The target is an acyl-ACP thioesterase from Myroides: MPISPNFTSIFTQSFDVDYFDCDINAQLKTVDLCKMIQMASSNHAVLGGISFWDLQEANQSWVVYKFRVEIDKMPKWQDRIEVSTWIETLDGIRSVRNFEVHCNGELVASASSMWVIMNTVRRRPEMMAIPHDHFTKHGDKKSIKGEFTTFQKKPETTHLITDKVKYSDLDMVNHVTNIKYLEWVINALKASETAPNDISVVDMHFNKELRFNQEYSIEQCVANNNHFVIKSNEGDLNFQCVIE

The starting design is a 75-residue minibinder: MDLDFLDDEKEKYIDRFDAAVREFEEGKISIEEVIERLREIKDEVESTFDDEEFKEFFRDQVSDILRKILRKLEQ

Backbone model:
């Protein structure tokens, strides 16, 4: 397993906030901030030899379980941001990666992602089978201020929209791209009268994967109107999120 | 990928498992202590849940981590 000579235990990647990344207010779209964070995560894993492709040789796959982003100040068109990322834990059943986002030297957002390693033959979570001792585990270096949300198992909901998984929702390994679930919820919310003007927190829980052409519904929780779920036409609860 | 068999109560036991492993890897507890904690958590899972799939999963995870710990000591 080759480790890049450019590998560092704390990795920083710069991004330009370009025209196509911005909303009608010239602010970075929430979905594109999440995409940049995930890109930094993926690139760090590649440099450290624990990428999605490295794990496949051991019959393993990365599966995102939770992803929380806290936004203090959304970057704007023509800003340059730096995403810094490091491993908090990697030795257990669940792995945690943390992120800080700086713009002009100011901390503007923080994130944490929780991942599970899935055995692709047994289709069950397991611990990483490939070496990762070269990743320093920064167990005391937290980034987010809050915690991952505890969601109701079977929430009472109201329906917002029914749609289905499109070809353009799929990533290069034939899975729904992780940020698409959030994008669908944000689109449904903006189509309703309850959309918030600014988003300060997104918290995403990924329960079960949707497939190409599968029908799904986006629903709003009655008990907490900033909580949303995506259900399949088969009755599965595929995704839950908070948008504040 | 299907993580839907985990719920809030099961996650508490996964939290304790991961914490025990982390403390051992950080040198905060001995090998004897981590083995004892993992066995205690496993026994609580066995007595707490009727879900045979989760119990089997948890037994497998404890067995796998103990095997990995023993391999580290042989290095």
């Amino acid at each position: 397993m080759p480790i890049s000579p450019n590998f560092t235990s704390i990795f920083t990647q710069s991004f330009d906030v370009d025209y196509f990344d911005c909303d009608i207010n010239a602010q970075l779209k929430t979905v594109d901030l999440c995409k940049m964070i995930q890109m930094a995560s993926s690139n760090h894993a590649v440099l450290g030899g624990i990428s999605f492709w490295d794990l496949q040789e051991a019959n393993q796959s990365w599966v995102v379980y939770k992803f929380r982003v806290e936004i203090d100040k959304m970057p704007k068109w023509q800003d340059r941001i730096e995403v810094s990322t490091w491993i908090e834990t990697l030795d257990g059943i669940r792995s945690v990666r943390n992120f800080e986002v700086h713009c002009n030297g100011e901390l503007v957002a923080s994130a944490s992602s929780m991942w599970v390693i899935m055995n692709t033959v047994r289709r069950r979570p397991e611990m990483m089978a490939i070496p990762h001792d070269h990743f320093t585990k920064h167990g005391d270096k937290k980034s987010i201020k809050g915690e991952f949300t505890t969601f109701q198992k079977k929430p009472e909901t109201t329906h917002l929209i029914t749609d289905k998984v499109k070809y353009s929702d799929l990533d290069m390994v034939n899975h729904v791209t992780n940020i698409k679930y959030l994008e669908w919820v944000i689109n449904a919310l903006k189509a309703s009268e309850t959309a918030p003007n600014d988003i300060s927190v997104v918290d995403m829980h990924f329960n079960k994967e949707l497939r190409f052409n599968q029908e799904y519904s986006i629903e709003q929780c009655v008990a907490n109107n900033n909580h949303f779920v995506i259900k399949s036409n088969e009755g599965d609860l595929n995704f839950q999120c908070v948008i504040e | 990928m299907d993580l839907d068999f985990l719920d809030d109560e099961k996650e508490k036991y996964i939290d304790r498992f991961d914490a025990a492993v982390r403390e051992f890897e950080e040198g905060k507890i001995s090998i004897e202590e981590v083995i004892e904690r993992l066995r205690e958590i496993k026994d609580e899972v066995e007595s707490t849940f009727d879900d045979e799939e989760f119990k089997e999963f948890f037994r497998d995870q404890v067995s796998d981590i103990l095997r990995k710990i023993l391999r580290k000591l042989e290095q």

The binder's N-terminal loop lies against target Val63, Tyr65, Val116, Met118 and Asn207 to Glu209. Helix 1 crosses target Thr89 to Arg94, and helix 3 meets target Ile93 and Arg124 to Met127. All structures and binding outcomes here are computed, not measured. Each variant is compared with the parent sequence, the best design so far, and replacements always refer to the binder.

The first variant combines Asp2Glu and Glu11Arg. Asp2 rests against target Lys208, while Glu11 hydrogen-bonds to target Tyr65 and pairs with target Lys66. Our model estimates that binding falls sharply, and it finds no reliable pose. Charge reversal beside the lysine is a plausible cause.

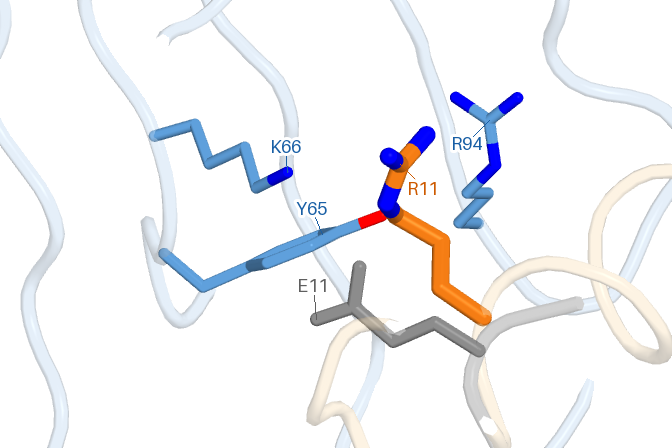
Glu11Arg near target Tyr65, Lys66 and Arg94, with the old side chain gray, the new one orange and target residues blue. Only one of the repeated predictions is pictured each time, with dashes for its possible hydrogen bonds; the text follows the consensus of the predictions, so the two can differ.

Asp4Ser alters a loop residue near target Asp236, and Phe57Tyr a helix 3 ring touching target Ile93, Arg124 and Pro125. This variant should bind more avidly and becomes the parent sequence. Ser4 makes a backbone hydrogen bond with target Asn207, and Tyr57 bonds to the backbone of target Pro125. Either bond, or relief of repulsion from Asp236, may contribute.

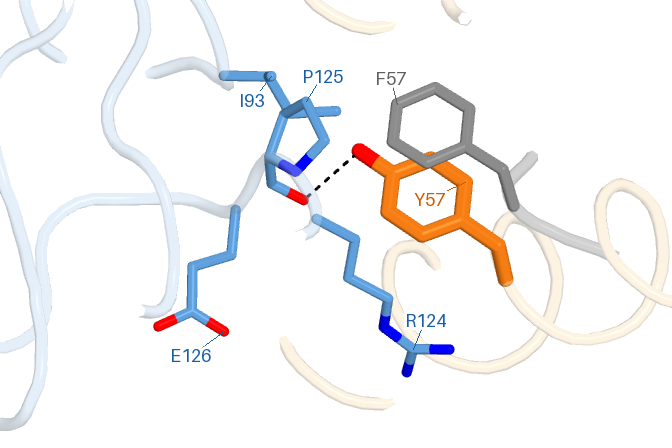
Phe57Tyr with target Ile93, Arg124, Pro125 and Glu126.

Ser4Phe, Phe17Trp, Glu26Gln and Lys68Ala come together. Ser4 bonds to target Asn207, Phe17 contacts target Ile93 and Met127, and the other two only graze the target. Predicted affinity trails far behind the parent's. With no dependable pose, crowding by the larger rings is only a conjecture.

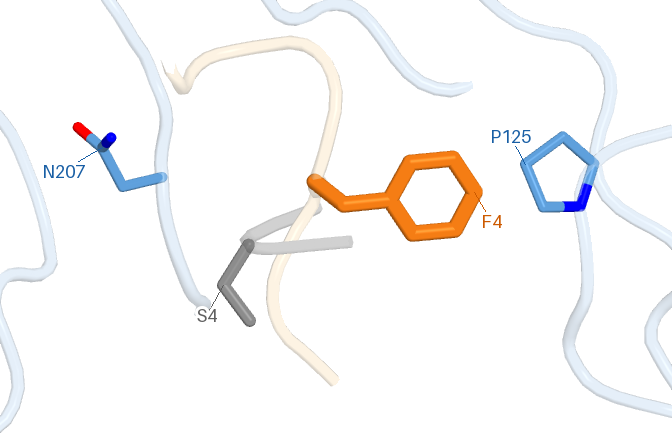
Ser4Phe with target Pro125 and Asn207.

Ser4Glu, Asp15Thr, Gln61Glu and Ile65Leu change residues that meet target Asn207, Arg94, Ile93 and Met127, respectively. They leave the modelled hold much looser, with no settled placement. Acids near target Asp236 and the nonpolar Ile93 could both be costly.

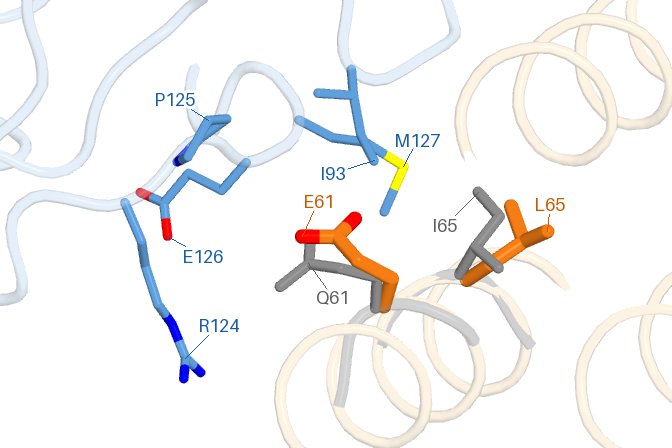
Gln61Glu and Ile65Leu, laid onto the parent's pose, with target Ile93, Pro125 and Met127.

Glu11Arg is next paired with Lys28Arg. Glu11 now forms salt bridges with target Lys66 and Arg94, whereas Lys28 only brushes target Asp140. The model estimates diminished binding. Arg11 keeps its contacts with target Tyr65 but loses the salt bridges, and Arg28 makes no lasting contact. A positive charge probably suits position 11 poorly.

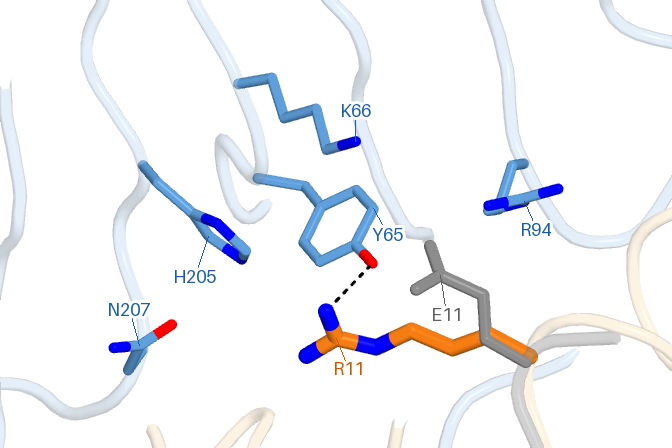
Glu11Arg with target Tyr65, Lys66 and Arg94.

Met1Leu and Leu3Met alter loop residues covering target Val63, Tyr65, Val116 and Met118, while Gln61His alters a neighbor of target Ile93. The variant should bind less avidly than the parent. Backbone bonds persist and His61 reaches target Met127, but Leu1 loses Met118 and Met3 loses Val63. Poorer coverage of this hydrophobic patch may be responsible.

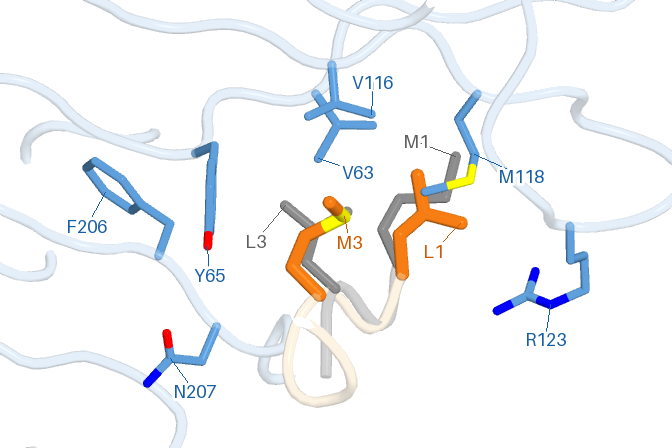
Met1Leu and Leu3Met with target Val63, Tyr65, Val116 and Met118.

Ser4Arg and Asp15Arg replace the residues that bond to target Asn207 and pair with target Arg94. The computed affinity roughly equals that of the parent, which is retained. Arg4 trades its backbone bond for a salt bridge with target Asp236, while Arg15 lies against Arg94 despite the like charge. Gains and losses may cancel.

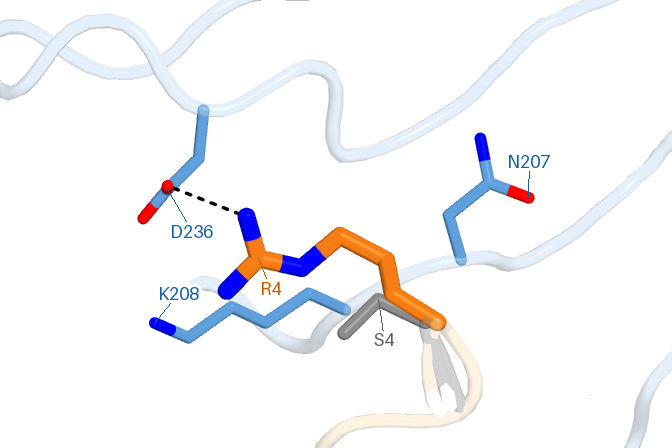
Ser4Arg with target Asn207, Lys208 and Asp236.

Asp18Glu, Arg22Glu and Ile65Asp follow. Asp18 bonds to the backbone of target Ile93 and Arg94 and pairs with the latter's charge; Arg22 touches target Thr89, and Ile65 target Met127. The predicted hold is looser. Glu18 keeps the salt bridge but drops the Arg94 backbone bond, Glu22 loses contact, and Asp65 scarcely reaches Met127. Binder Phe17 also disengages, so lost nonpolar packing is a likely cost.

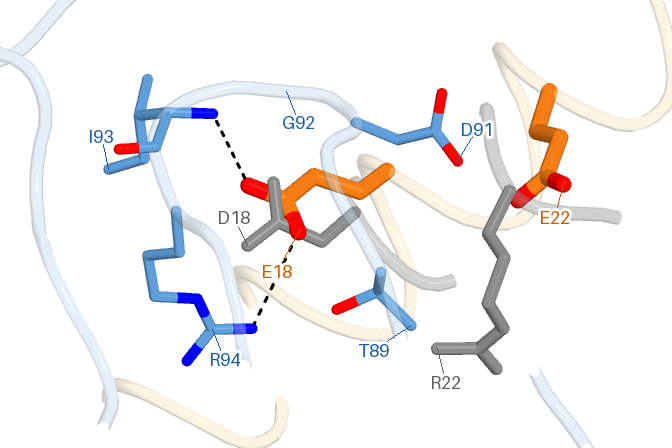
Asp18Glu and Arg22Glu with target Thr89 and Asp91 to Arg94.

Met1Phe, Phe5Trp and Ser63Asn are combined. Met1 touches target Val63, Met118 and Glu209, Phe5 sits on target Pro125, and binder Ser63 has no regular partner. Our model estimates improved binding, and all three are carried forward. Phe1 keeps the backbone bonds to Glu209 and reaches target Arg123 and His175, while Trp5 stays on Pro125 and Asn63 remains free. The larger rings may bury more surface, although no replacement is isolated.

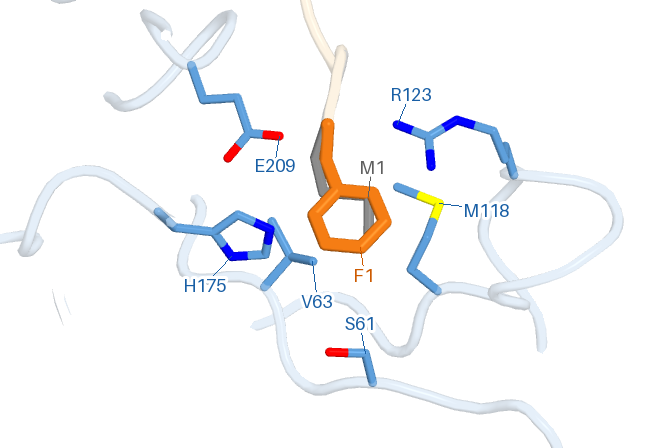
Met1Phe with target Val63, Met118, Arg123, His175 and Glu209.

Leu3Val shortens a residue lying on target Tyr65, Val116 and Met118. It comes with Asp15Arg and Asp18Asn, which remove salt bridges to target Arg94, and Asp60Gly, which removes one to target Arg124. The variant should bind far less avidly, and no credible pose emerges. Because Arg15 was tolerated earlier, the other replacements or their cumulative effect seem likelier causes.

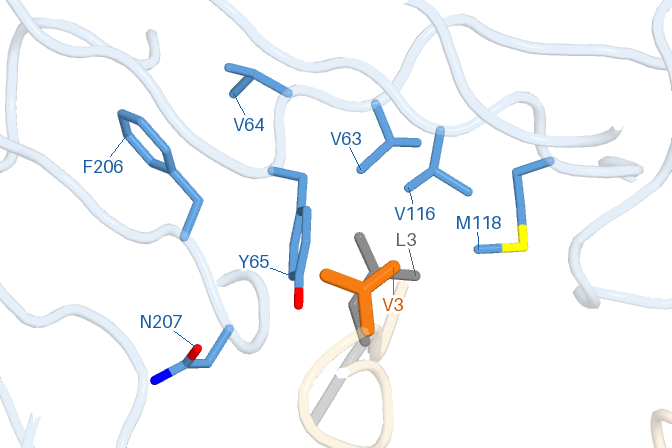
Leu3Val with target Val63, Tyr65, Val116 and Met118.

Asp15Leu replaces a partner of target Arg94, and Tyr57Val the ring against target Arg124 and Pro125. Expected affinity falls below the parent's. Leu15 still touches Arg94, but the salt bridges from both binder Asp15 and Asp18 disappear. Val57 retains only Arg124, probably being too short to cover Pro125 and lacking a hydroxyl to bond with it.

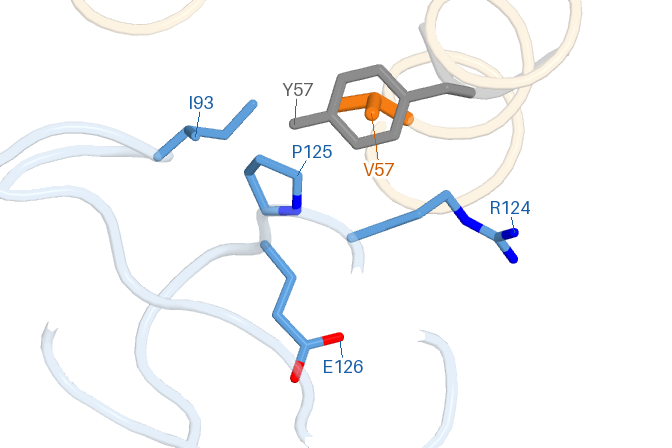
Tyr57Val with target Ile93, Arg124 and Pro125.

Leu6Ile, Arg22Ile, Gln61Leu and Asp64Glu are made together. Leu6 contacts target Tyr65, Arg22 skims target Thr89 and Asp91, Gln61 touches target Ile93, and Asp64 has no stable contact. The modelled hold tightens, making this the parent sequence. Ile6 stays on Tyr65 without the former backbone bond, Ile22 settles on Thr89, Leu61 meets Ile93, and Glu64 remains free. Better hydrophobic matching at positions 22 and 61 is a reasonable inference.

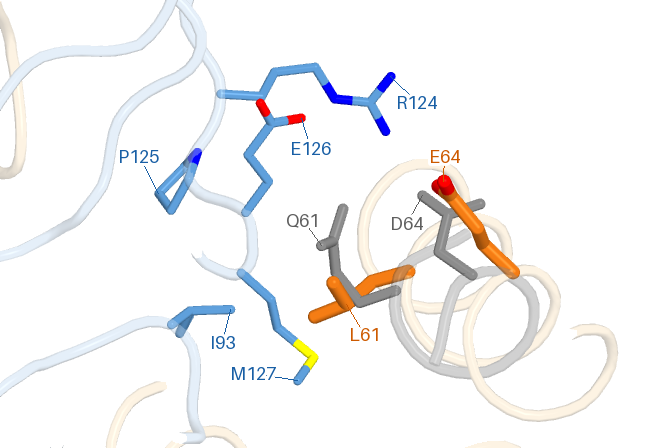
Gln61Leu and Asp64Glu with target Ile93, Pro125 and Met127.

Phe1Glu, Asp2Glu, Asp15Phe and Asp18Asn alter the ring on target Val63 and Met118 and the acids paired with target Lys208 and Arg94. The model estimates a steep loss of binding and cannot place the binder reliably. A charge on the hydrophobic patch and the loss of acids beside Arg94 may both matter.

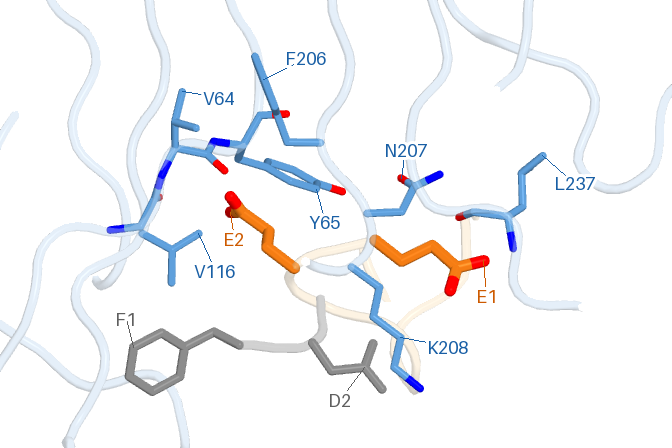
Phe1Glu and Asp2Glu, laid onto the parent's pose, with target Val63, Asn207 and Lys208.

Asp7Asn changes a residue at the fringe of target Lys153, while Glu11Trp and Asp18Ser remove salt bridges to target Lys66 and Arg94. The variant should bind about as well as the parent, which stays. Trp11 keeps the bond to target Tyr65 and spreads over target Ile93, Arg94, Val116 and Pro125. Ser18 shifts to target Asp91, and Asn7 remains peripheral. Broad packing may compensate for the lost charge pairs.

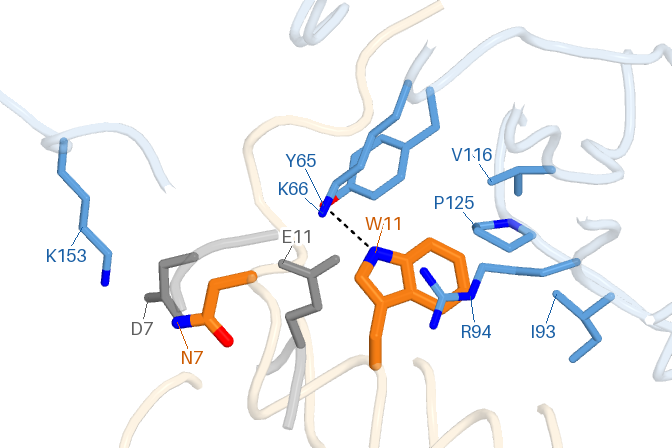
Glu11Trp and Asp7Asn with target Tyr65, Lys66, Arg94, Pro125 and Lys153.

Lys10Glu and Lys28Arg change residues with no persistent target contact. Predicted affinity trails the parent's. Neither new side chain engages the target, and although binder Glu11 loses its salt bridge to target Lys66, the contacts offer no clear explanation.

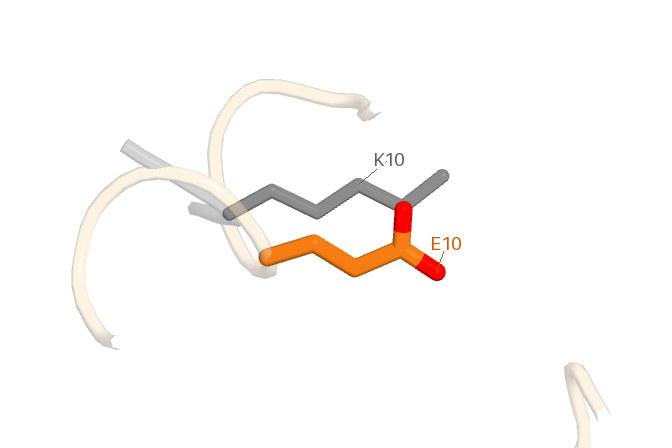
Lys10Glu, with no target residue close enough to be drawn.

Phe1Tyr, Ser4Asp, Ile6Val and Glu11Asp are combined. Phe1 covers the patch around target Met118, Ser4 bonds to target Asn207, and Ile6 and Glu11 meet target Tyr65. The computed hold is much looser. Tyr1 leaves target Ser61, Met118 and His175, and Asp4 loses the backbone bond. Val6 and Asp11 both lose Tyr65, and Asp11 pairs only with target Arg94. These side chains may be too short to maintain the fit.

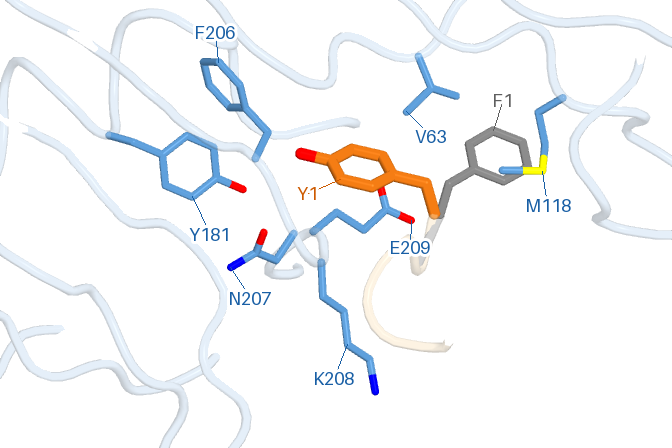
Phe1Tyr with target Val63, Met118, Lys208 and Glu209.

The best design carries Met1Phe, Asp4Ser, Phe5Trp, Leu6Ile, Arg22Ile, Phe57Tyr, Gln61Leu, Ser63Asn and Asp64Glu. It is predicted to bind far better than the start, with a confidently modelled interface: FDLSWIDDEKEKYIDRFDAAVIEFEEGKISIEEVIERLREIKDEVESTFDDEEFKEYFRDLVNEILRKILRKLEQ

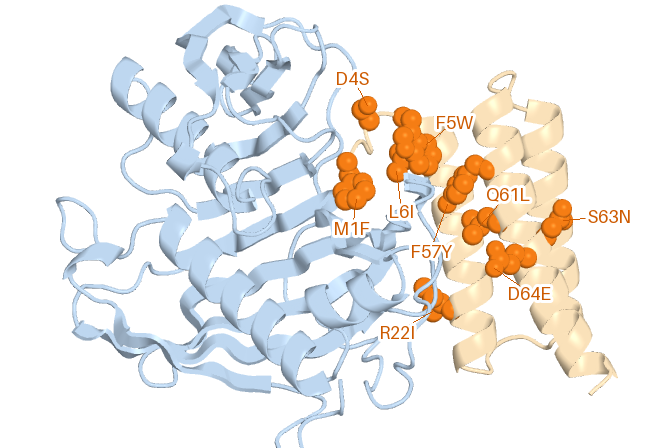
The final complex, with the target pale blue, the binder pale orange and side chains differing from the start as orange spheres.

The predictions favor an N-terminal loop that pairs its backbone with target Asn207 and Glu209 while covering target Val63, Tyr65, Val116 and Met118. Binder Phe1, Leu3 and Ile6 supply that cover, with Trp5 on target Pro125 and Ser4 beside Asn207. In helix 1, they favor acids at positions 11, 15 and 18 facing target Lys66 and Arg94, although Trp11 with Ser18, or Arg15 with Arg4, is tolerated. Nonpolar residues at binder positions 17, 22, 61 and 65 suit target Thr89, Ile93 and Met127, while Tyr57 and Asp60 engage target Pro125 and Arg124.

The models disfavor acids at binder positions 1, 4, 22, 61 and 65, arginine at 11, asparagine at 18, and shorter side chains at 3, 6, 11 and 57. Because every variant changes several residues, these preferences remain inferences from combinations.